User: The target is a DUF1380 family protein from Klebsiella aerogenes.

Target sequence: MYGTRNEVTARLAQMYPGDEAIALFVWDTDCVKTQDEAMSDSEAAEVLALIGHMPAEVWQEEGITFATVQSLLAQCREEERQIRVPAVLLAKLVLAVEQSQWPQEWAARDVGQPVPEAVVRTLGMAAQVRALLQK

Starting minibinder sequence: SAMTREEAERRLALNRDVLPAVREILASVEPSDSPITLVVYDEDSDDPDYEDEAVASIKFDSATELRDFLQDVIEKLEEVIAQLEAELAQ

The predicted pose of the binder on its target:
């Protein structure tokens, strides 16, 4: 179970509508960060969500331990290590950027003025990306 | 020099083609302080045993930094589209 205090409370009331006794063990981001002080707040929130969505069979059998937190953290970091983008999309983006900048570059050159730094920087990055795509 | 109507239409089509794809990438990246690499791949490569899947890669110090970059790109594309639409409506 994972959510805000209000969401969790509403779900508990739905699951246990009577007066039966239940036991709760509560985790928050501070509990998660205790297992790895270098963990960012964003990473701790992701690990906490994974803990809360864990099937009851899993944590009832093995518990939630230091190794559990480290395994979930590694999973989060692996999923965020790469994002894949098609080369065709990036080439189109580079062209769109250049077309937006070329009028400003040529206007400056036509009157003998220096090209604005932002335009030089943007066109330079576009040229670097284009060179990478042509390998 | 003044941009022709045909050229404006080509640029508008390009920006309109790219914008939703960039939005989809942004939606796929969760905010995080963890490093992330943007990997550029060749869509037409269908060699199952080819070990070099990447044409290029760009490393960001955090997923949040990549998201901020993508958001800046989206805003620029939207700006250019609006400008071209206004010019073509004259």
């Amino acid at each position: 179970m994972y959510g805000t205090r209000n969401e969790v409370t509403a779900r508990l009331a739905q699951m246990y509508p009577g007066d039966e006794a239940i036991a709760l063990f509560v985790w928050d981001t501070d509990c998660v960060k205790t297992q790895d002080e270098a963990m960012s707040d964003s990473e701790a929130a992701e690990v906490l969500a994974l803990i809360g969505h864990m099937p009851a069979e899993v944590w009832q059998e093995e518990g939630i331990t230091f190794a559990t937190v480290q395994s979930l953290l590694a999973q989060c970091r692996e999923e965020e290590r790469q994002i894949r983008v098609p080369a065709v999309l990036l080439a189109k983006l580079v062209l769109a950027v250049e077309q937006s900048q070329w009028p400003q570059e040529w206007a400056a050159r036509d009157v003998g003025q220096p090209v604005p730094e932002a335009v030089v920087r943007t066109l330079g990055m576009a040229a670097q990306v284009r060179a990478l795509l042509q390998k | 020099s003044a941009m022709t109507r045909e050229e404006a239409e080509r640029r508008l089509a390009l920006n309109r083609d790219v914008l939703p794809a960039v939005r989809e990438i942004l939606a796929s990246v969760e905010p995080s302080d963890s490093p992330i690499t943007l990997v550029v791949y060749d869509e037409d490569s269908d060699d199952p045993d080819y070990e070099d899947e990447a044409v290029a890669s760009i490393k960001f110090d955090s997923a949040t930094e990549l998201r901020d970059f993508l958001q800046d790109v989206i805003e620029k594309l939207e700006e250019v589209i609006a400008q071209l639409e206004a010019e073509l409506a004259q």

Expert: Every structure and binding outcome here comes from prediction, not measurement.

User: The first trial, Tyr41His in the binder, would impair recognition of the target. True?

Expert: Not true; predicted recognition stays steady. Either ring rests against target Arg84, Val85 and Pro86, and the hydrogen bonds to Val85 and Ala87 persist because they use the binder strand's backbone. The starting design remains the baseline.

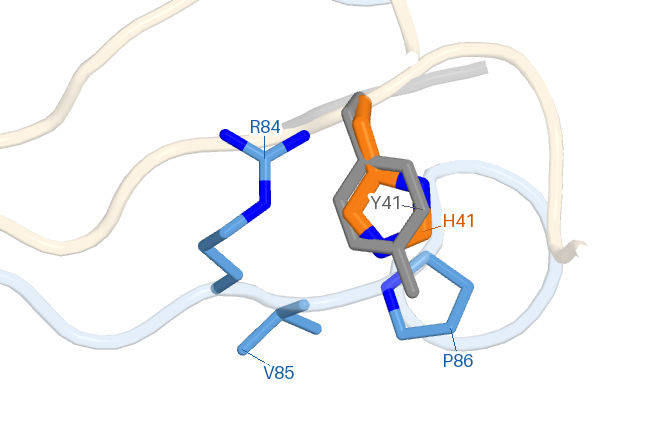
Tyr41His beside target Arg84, Val85 and Pro86, with the old side chain gray, the new one orange and target residues blue. These views use one predicted model apiece and draw its polar contacts as dashes; the text follows the consensus of the predictions, so the two can differ.

User: Tell me if Asp33Phe compromises binding.

Expert: No, predicted binding is intact. Neither residue makes lasting contact with the target from this loop position. The baseline stays.

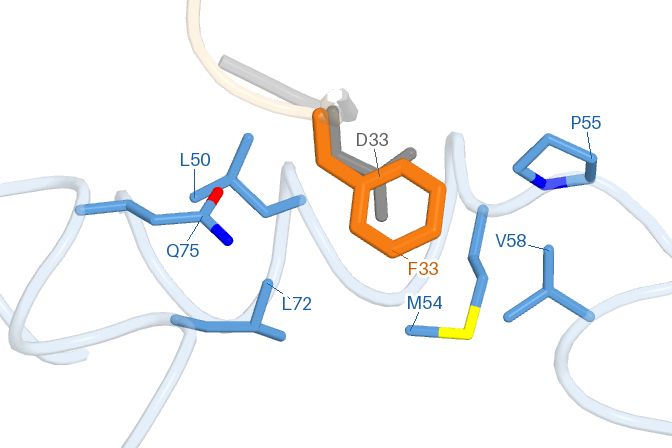
Asp33Phe near target Met54, Pro55 and Val58, with the old binder laid onto the new pose.

User: Relative to the baseline, would Glu43Phe with Ala56Arg be expected to raise or lower binding?

Expert: Neither; binding would likely be unchanged. Binder loop position 43 loses target Pro86, and Arg56 only grazes target Leu132, where alanine sits snugly. Binder Val40 and Ile58 pick up that leucine, which may compensate. Neither substitution is kept.

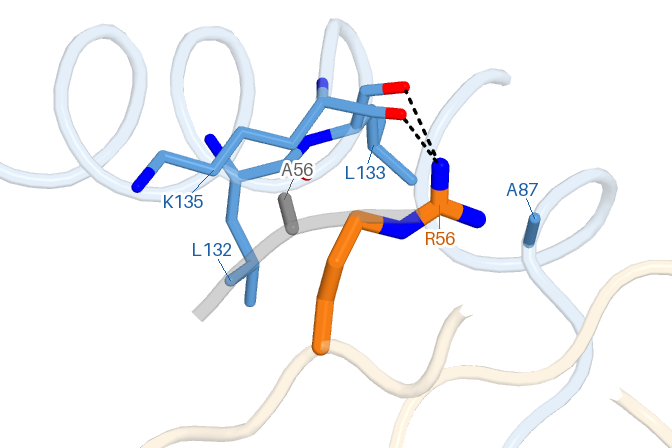
Ala56Arg beside target Ala87, Leu132 and Leu133.

User: How would binding shift if the binder took on Val18Leu, Val39Ile, Glu43Pro and Glu87Gln?

Expert: It is predicted to weaken greatly, so the baseline stays. Beforehand, binder Val18 meets target Leu89, Lys92 and Leu93, Val39 pairs with the target's strand, Glu43 touches target Pro86, and Glu87 has no steady partner. The variant cannot be placed reliably, so contacts cannot identify the cause.

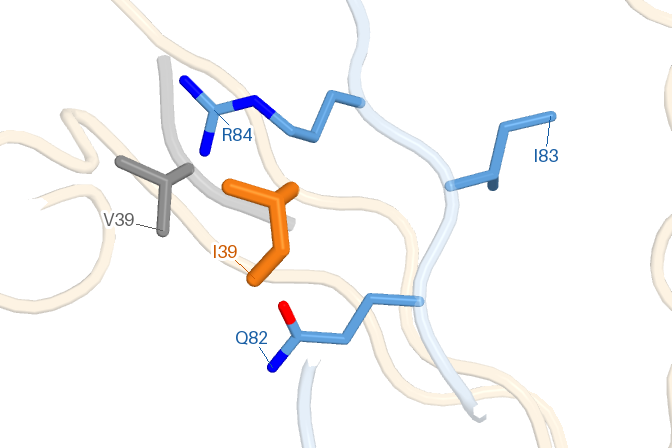
Val39Ile beside target Gln82, Ile83 and Arg84.

User: Does the Ser28Pro variant represent an improvement in binding?

Expert: No; predicted binding is neither better nor worse. This serine in the binder's first helix only brushes target Ile83, so little seems lost when proline gives up that contact. It is not kept.

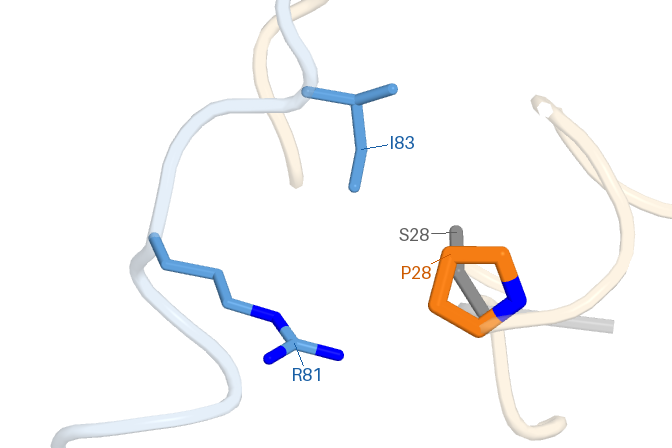
Ser28Pro near target Arg81 and Ile83.

User: Suppose Leu38Ile and Ser57Arg were introduced. What would happen to binding?

Expert: It is predicted to improve, and both enter the baseline. On the binder's first strand, Leu38 contacts target Val85, whereas isoleucine also reaches Ile83, although binder Ile36 loosens there. Isoleucine branches near the backbone, which suits strands and may help it fit these nonpolar neighbors. Binder Arg57 adds a faint contact with target Gln82, and neither substitution can take the credit alone.

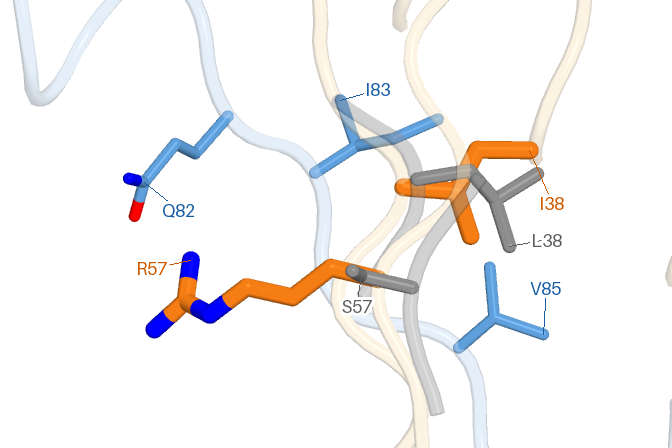
Leu38Ile and Ser57Arg beside target Gln82, Ile83 and Val85.

User: Ala21Tyr, Val39Leu, Leu66Phe and Leu77Phe together would impair recognition. True?

Expert: True, predicted recognition is severely impaired, and the baseline stands. Binder positions 21 and 66 keep their partners, while Leu39 adds target Arg84 and Phe77 adds target Ala96. These contacts do not explain the loss, though three new aromatic rings might crowd the binder's helices.

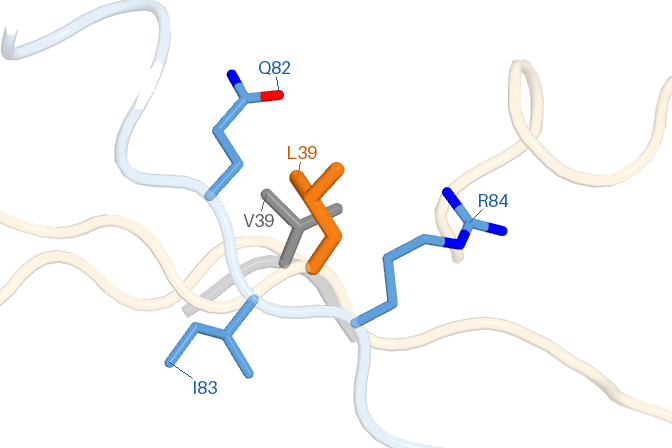
Val39Leu beside target Gln82, Ile83 and Arg84.

User: Tell me if Val18Leu alone compromises binding.

Expert: It doesn't; it strengthens predicted binding and joins the baseline. From the binder's first helix, valine contacts target Lys92 and Leu93, while the longer leucine spans Lys92, Leu95, Ala96 and Gln99. Binder Met3 and Arg11 now meet target Trp102, and binder Leu14 shifts to target Gln99. The gain may come from this wider rearrangement along the target's helix.

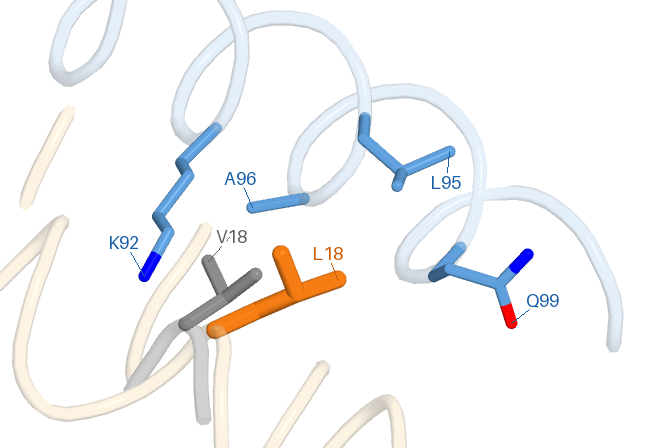
Val18Leu beside target Lys92, Leu95, Ala96 and Gln99, with the old binder laid onto the new pose.

User: Would Leu18Val, Ser28Met, Ile36Leu and Val80Ile be expected to raise or lower binding relative to the baseline?

Expert: Raise it, most likely, and all four are carried forward. Binder Met28 settles against target Ile83, and Leu36 against target Arg81 and Ile83, where their predecessors hardly reach. Binder Ile80 keeps target Pro103, while the restored Val18 gives up target Gln99. Better nonpolar cover of target Ile83 is a plausible reason, though no substitution is isolated.

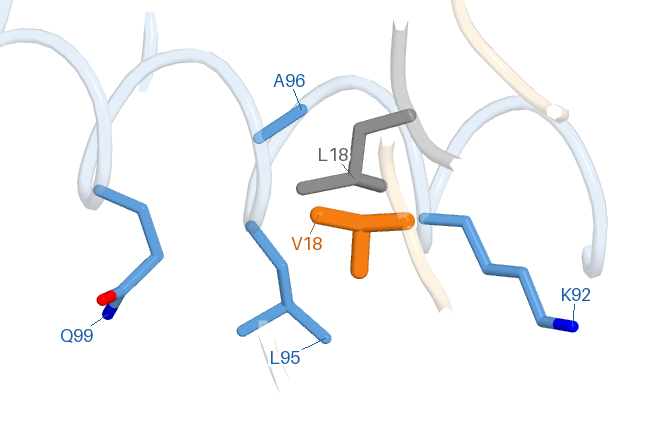
Leu18Val beside target Lys92, Leu95, Ala96 and Gln99.

User: How would binding shift with Leu14Phe, Val39Ile, Tyr50Leu and Ile58Val?

Expert: It is expected to weaken, so none is kept. Binder Phe14 gains target Leu95 as binder Val18 loses it, Ile39 adds target Arg84, and position 50 stays unengaged. Shortening binder Ile58 leaves only a glancing contact with target Val129, and that lost nonpolar packing may contribute.

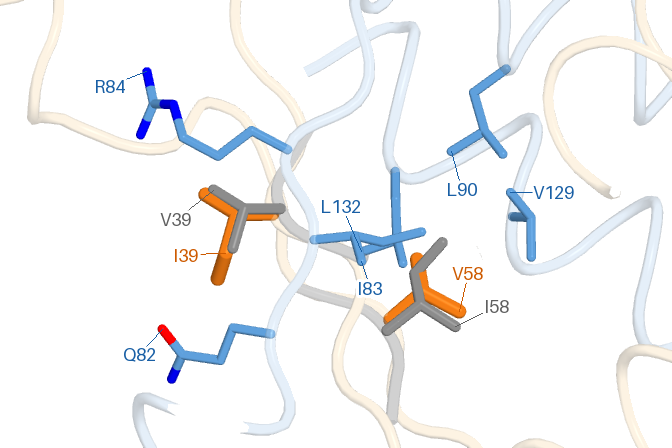
Val39Ile and Ile58Val with target Gln82, Arg84, Val129 and Leu132.

User: Does the Val73Ile variant represent an improvement?

Expert: No; computed binding is neither better nor worse. On the binder's second helix, isoleucine keeps target Ala96 and Val97 and adds Ser100, while binder Glu43 loses target Val88. The extra methyl group seems merely tolerated, and the baseline keeps valine.

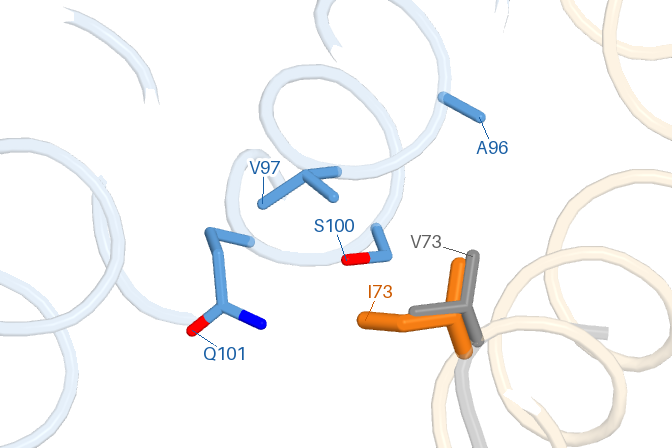
Val73Ile beside target Ala96, Val97 and Ser100.

User: Suppose Asn15Tyr, Leu36Phe, Val55Glu and Ile80Val were introduced. What would happen?

Expert: Predicted binding weakens, and the baseline stays. Binder Tyr15 gains a hydrogen bond to target Gln99 and Phe36 adds target Gln82, while position 55 remains peripheral. However, binder position 80 trades target Pro103 for Ser100, and binder Arg11 leaves target Trp102. Losing those ring surfaces may outweigh the additions.

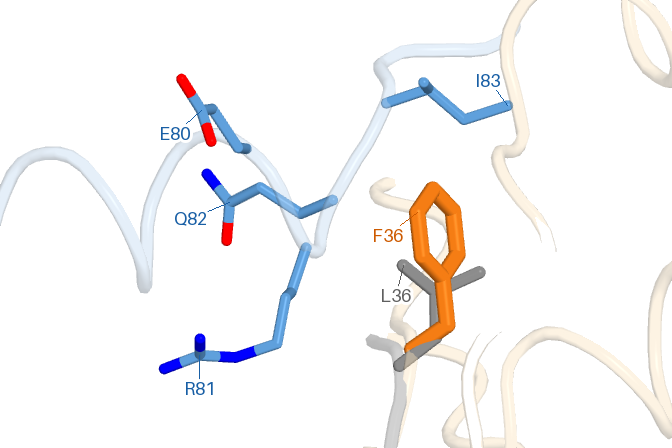
Leu36Phe beside target Arg81, Gln82 and Ile83, with the old binder laid onto the new pose.

User: Tyr50Pro with Val73Ile would impair recognition. True?

Expert: Not true; modelled recognition holds steady. Binder Pro50 just skims target Arg84 from a previously unengaged loop position, and Ile73 again adds target Ser100 without evident benefit. Neither is adopted.

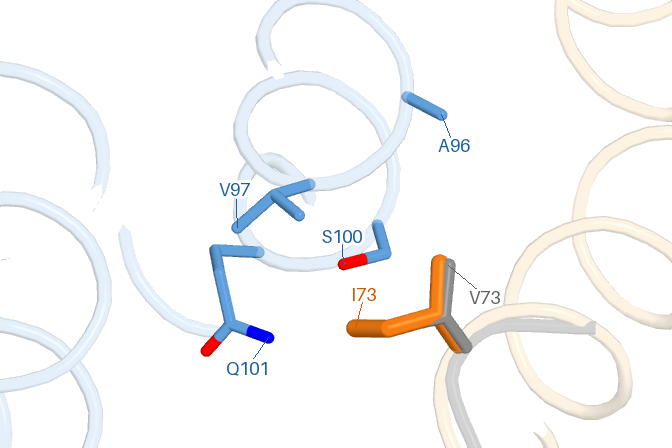
Val73Ile with target Ala96, Val97, Ser100 and Gln101.

User: Tell me if Ser34Gly compromises binding.

Expert: No, binding is predicted to be intact. This binder loop residue has no stable target partner before or after, so removing its side chain apparently costs little. The baseline is unchanged.

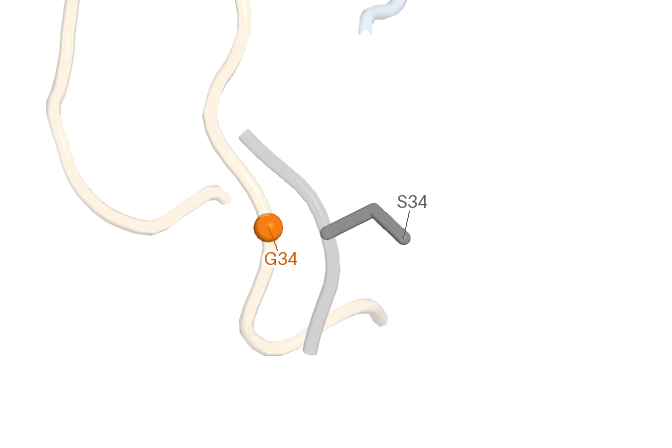
Ser34Gly, with no target residue close enough to be drawn.

User: Relative to the baseline, would Arg57Ile be expected to raise or lower binding?

Expert: Neither; it would likely leave binding unchanged, so arginine stays. Its light touch on target Gln82 disappears without apparent cost, which suggests that Leu38Ile matters more in their earlier joint gain.

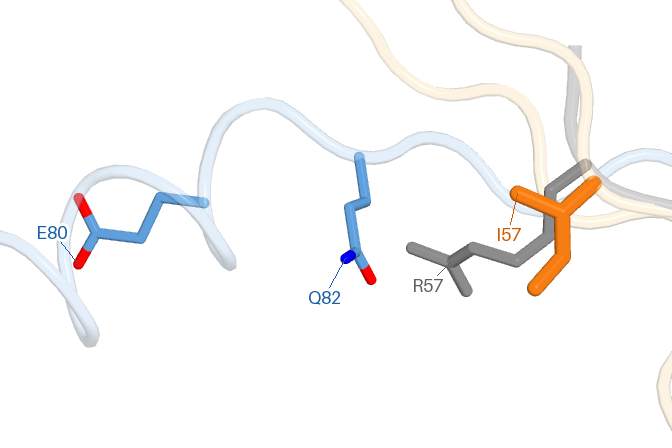
Arg57Ile near target Glu80 and Gln82.

User: How would binding shift if the binder took on Glu53Gln and Val73Ile?

Expert: It is not expected to shift. Binder loop position 53 has no steady target contact, charged or neutral, and Ile73 reaches target Ser100 as before. Neither is carried forward.

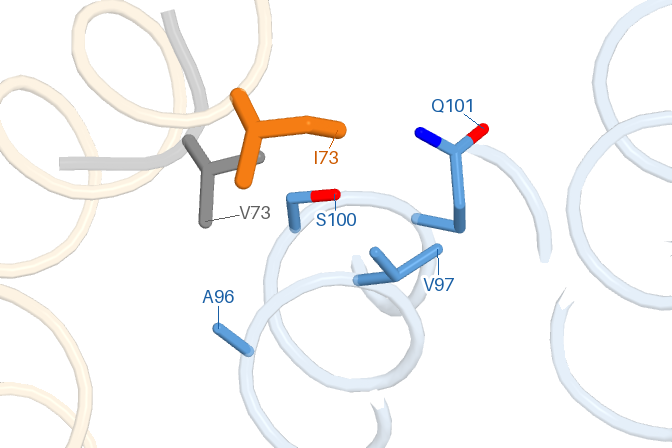
Val73Ile near target Ala96, Val97 and Ser100.

User: Does the variant with Ala21Val and Thr37Val represent an improvement?

Expert: No; predicted binding is about the same, and the baseline holds. Binder Val21 adds target Leu89, and Val37 adds target Glu80 while preserving the backbone hydrogen bonds. Binder Arg57 forms a salt bridge with target Glu43 but nears the like-charged target Arg77, and binder Ile25 loses target Val85 and Leu90. Gains and losses may cancel.

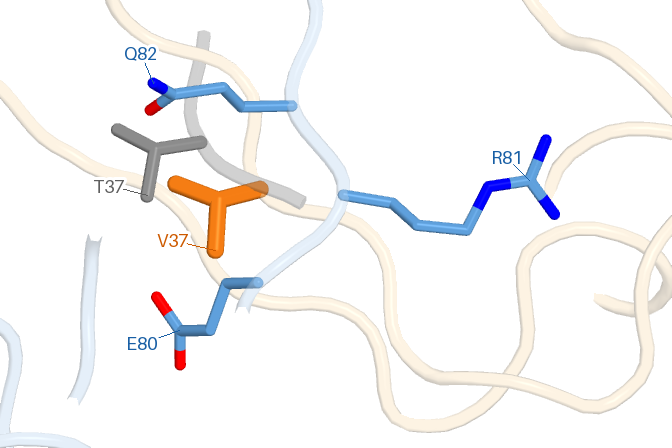
Thr37Val beside target Glu80, Arg81 and Gln82.

User: Suppose Val18Asn, Glu30Phe, Leu70Arg and Lys76Glu were introduced. What would happen to binding?

Expert: It is predicted to weaken sharply, and none is kept. In the baseline, binder Val18 lies against target Lys92, Leu95 and Ala96, Leu70 against target Leu93, and Lys76 against target Ser100, while Glu30 forms a salt bridge with target Arg81. The variant has no dependable bound structure, but making nonpolar contacts polar and removing a charge pair could both hurt.

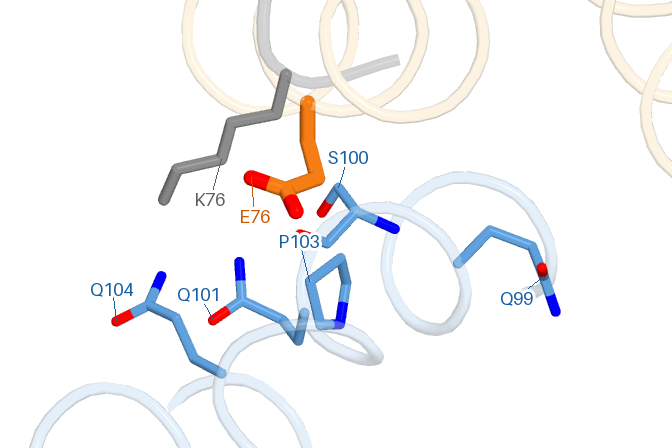
Lys76Glu near target Gln99, Ser100 and Pro103, with the variant laid onto the earlier design's pose.

User: Which design is best overall?

Expert: The baseline from the ninth trial, which has a confidently modelled interface and is predicted to bind far better than the start. It carries Ser28Met, Ile36Leu, Leu38Ile, Ser57Arg and Val80Ile, with position 18 back at valine.

Final sequence: SAMTREEAERRLALNRDVLPAVREILAMVEPSDSPLTIVVYDEDSDDPDYEDEAVARIKFDSATELRDFLQDVIEKLEEIIAQLEAELAQ

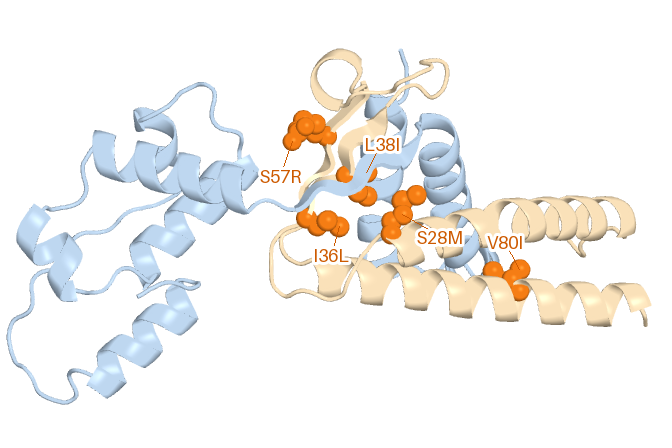
The final complex, with the target pale blue, the binder pale orange and side chains that differ from the start as orange spheres.

User: What does this target want from a binder?

Expert: The predictions favor a strand whose backbone at binder positions 37, 39 and 41 pairs with target Arg81 through Ala87, with aliphatic Met28, Leu36 and Ile38 gathered around target Ile83. Along the target's helix, they favor nonpolar side chains of moderate size at binder positions 18, 25, 70, 73, 77 and 80, plus Arg11 against target Trp102. Binder Ile58 covers target Val129, and acidic Asp17 and Glu30 pair with target Lys92 and Arg81, respectively.

Substitutions at binder loop positions 33, 34, 50 and 53 bring no predicted gain. The predictions argue against adding several aromatic rings at once, shortening Ile58 or Ile80, and putting polar residues at 18 and 70, although each of those warnings rests on substitutions made in groups.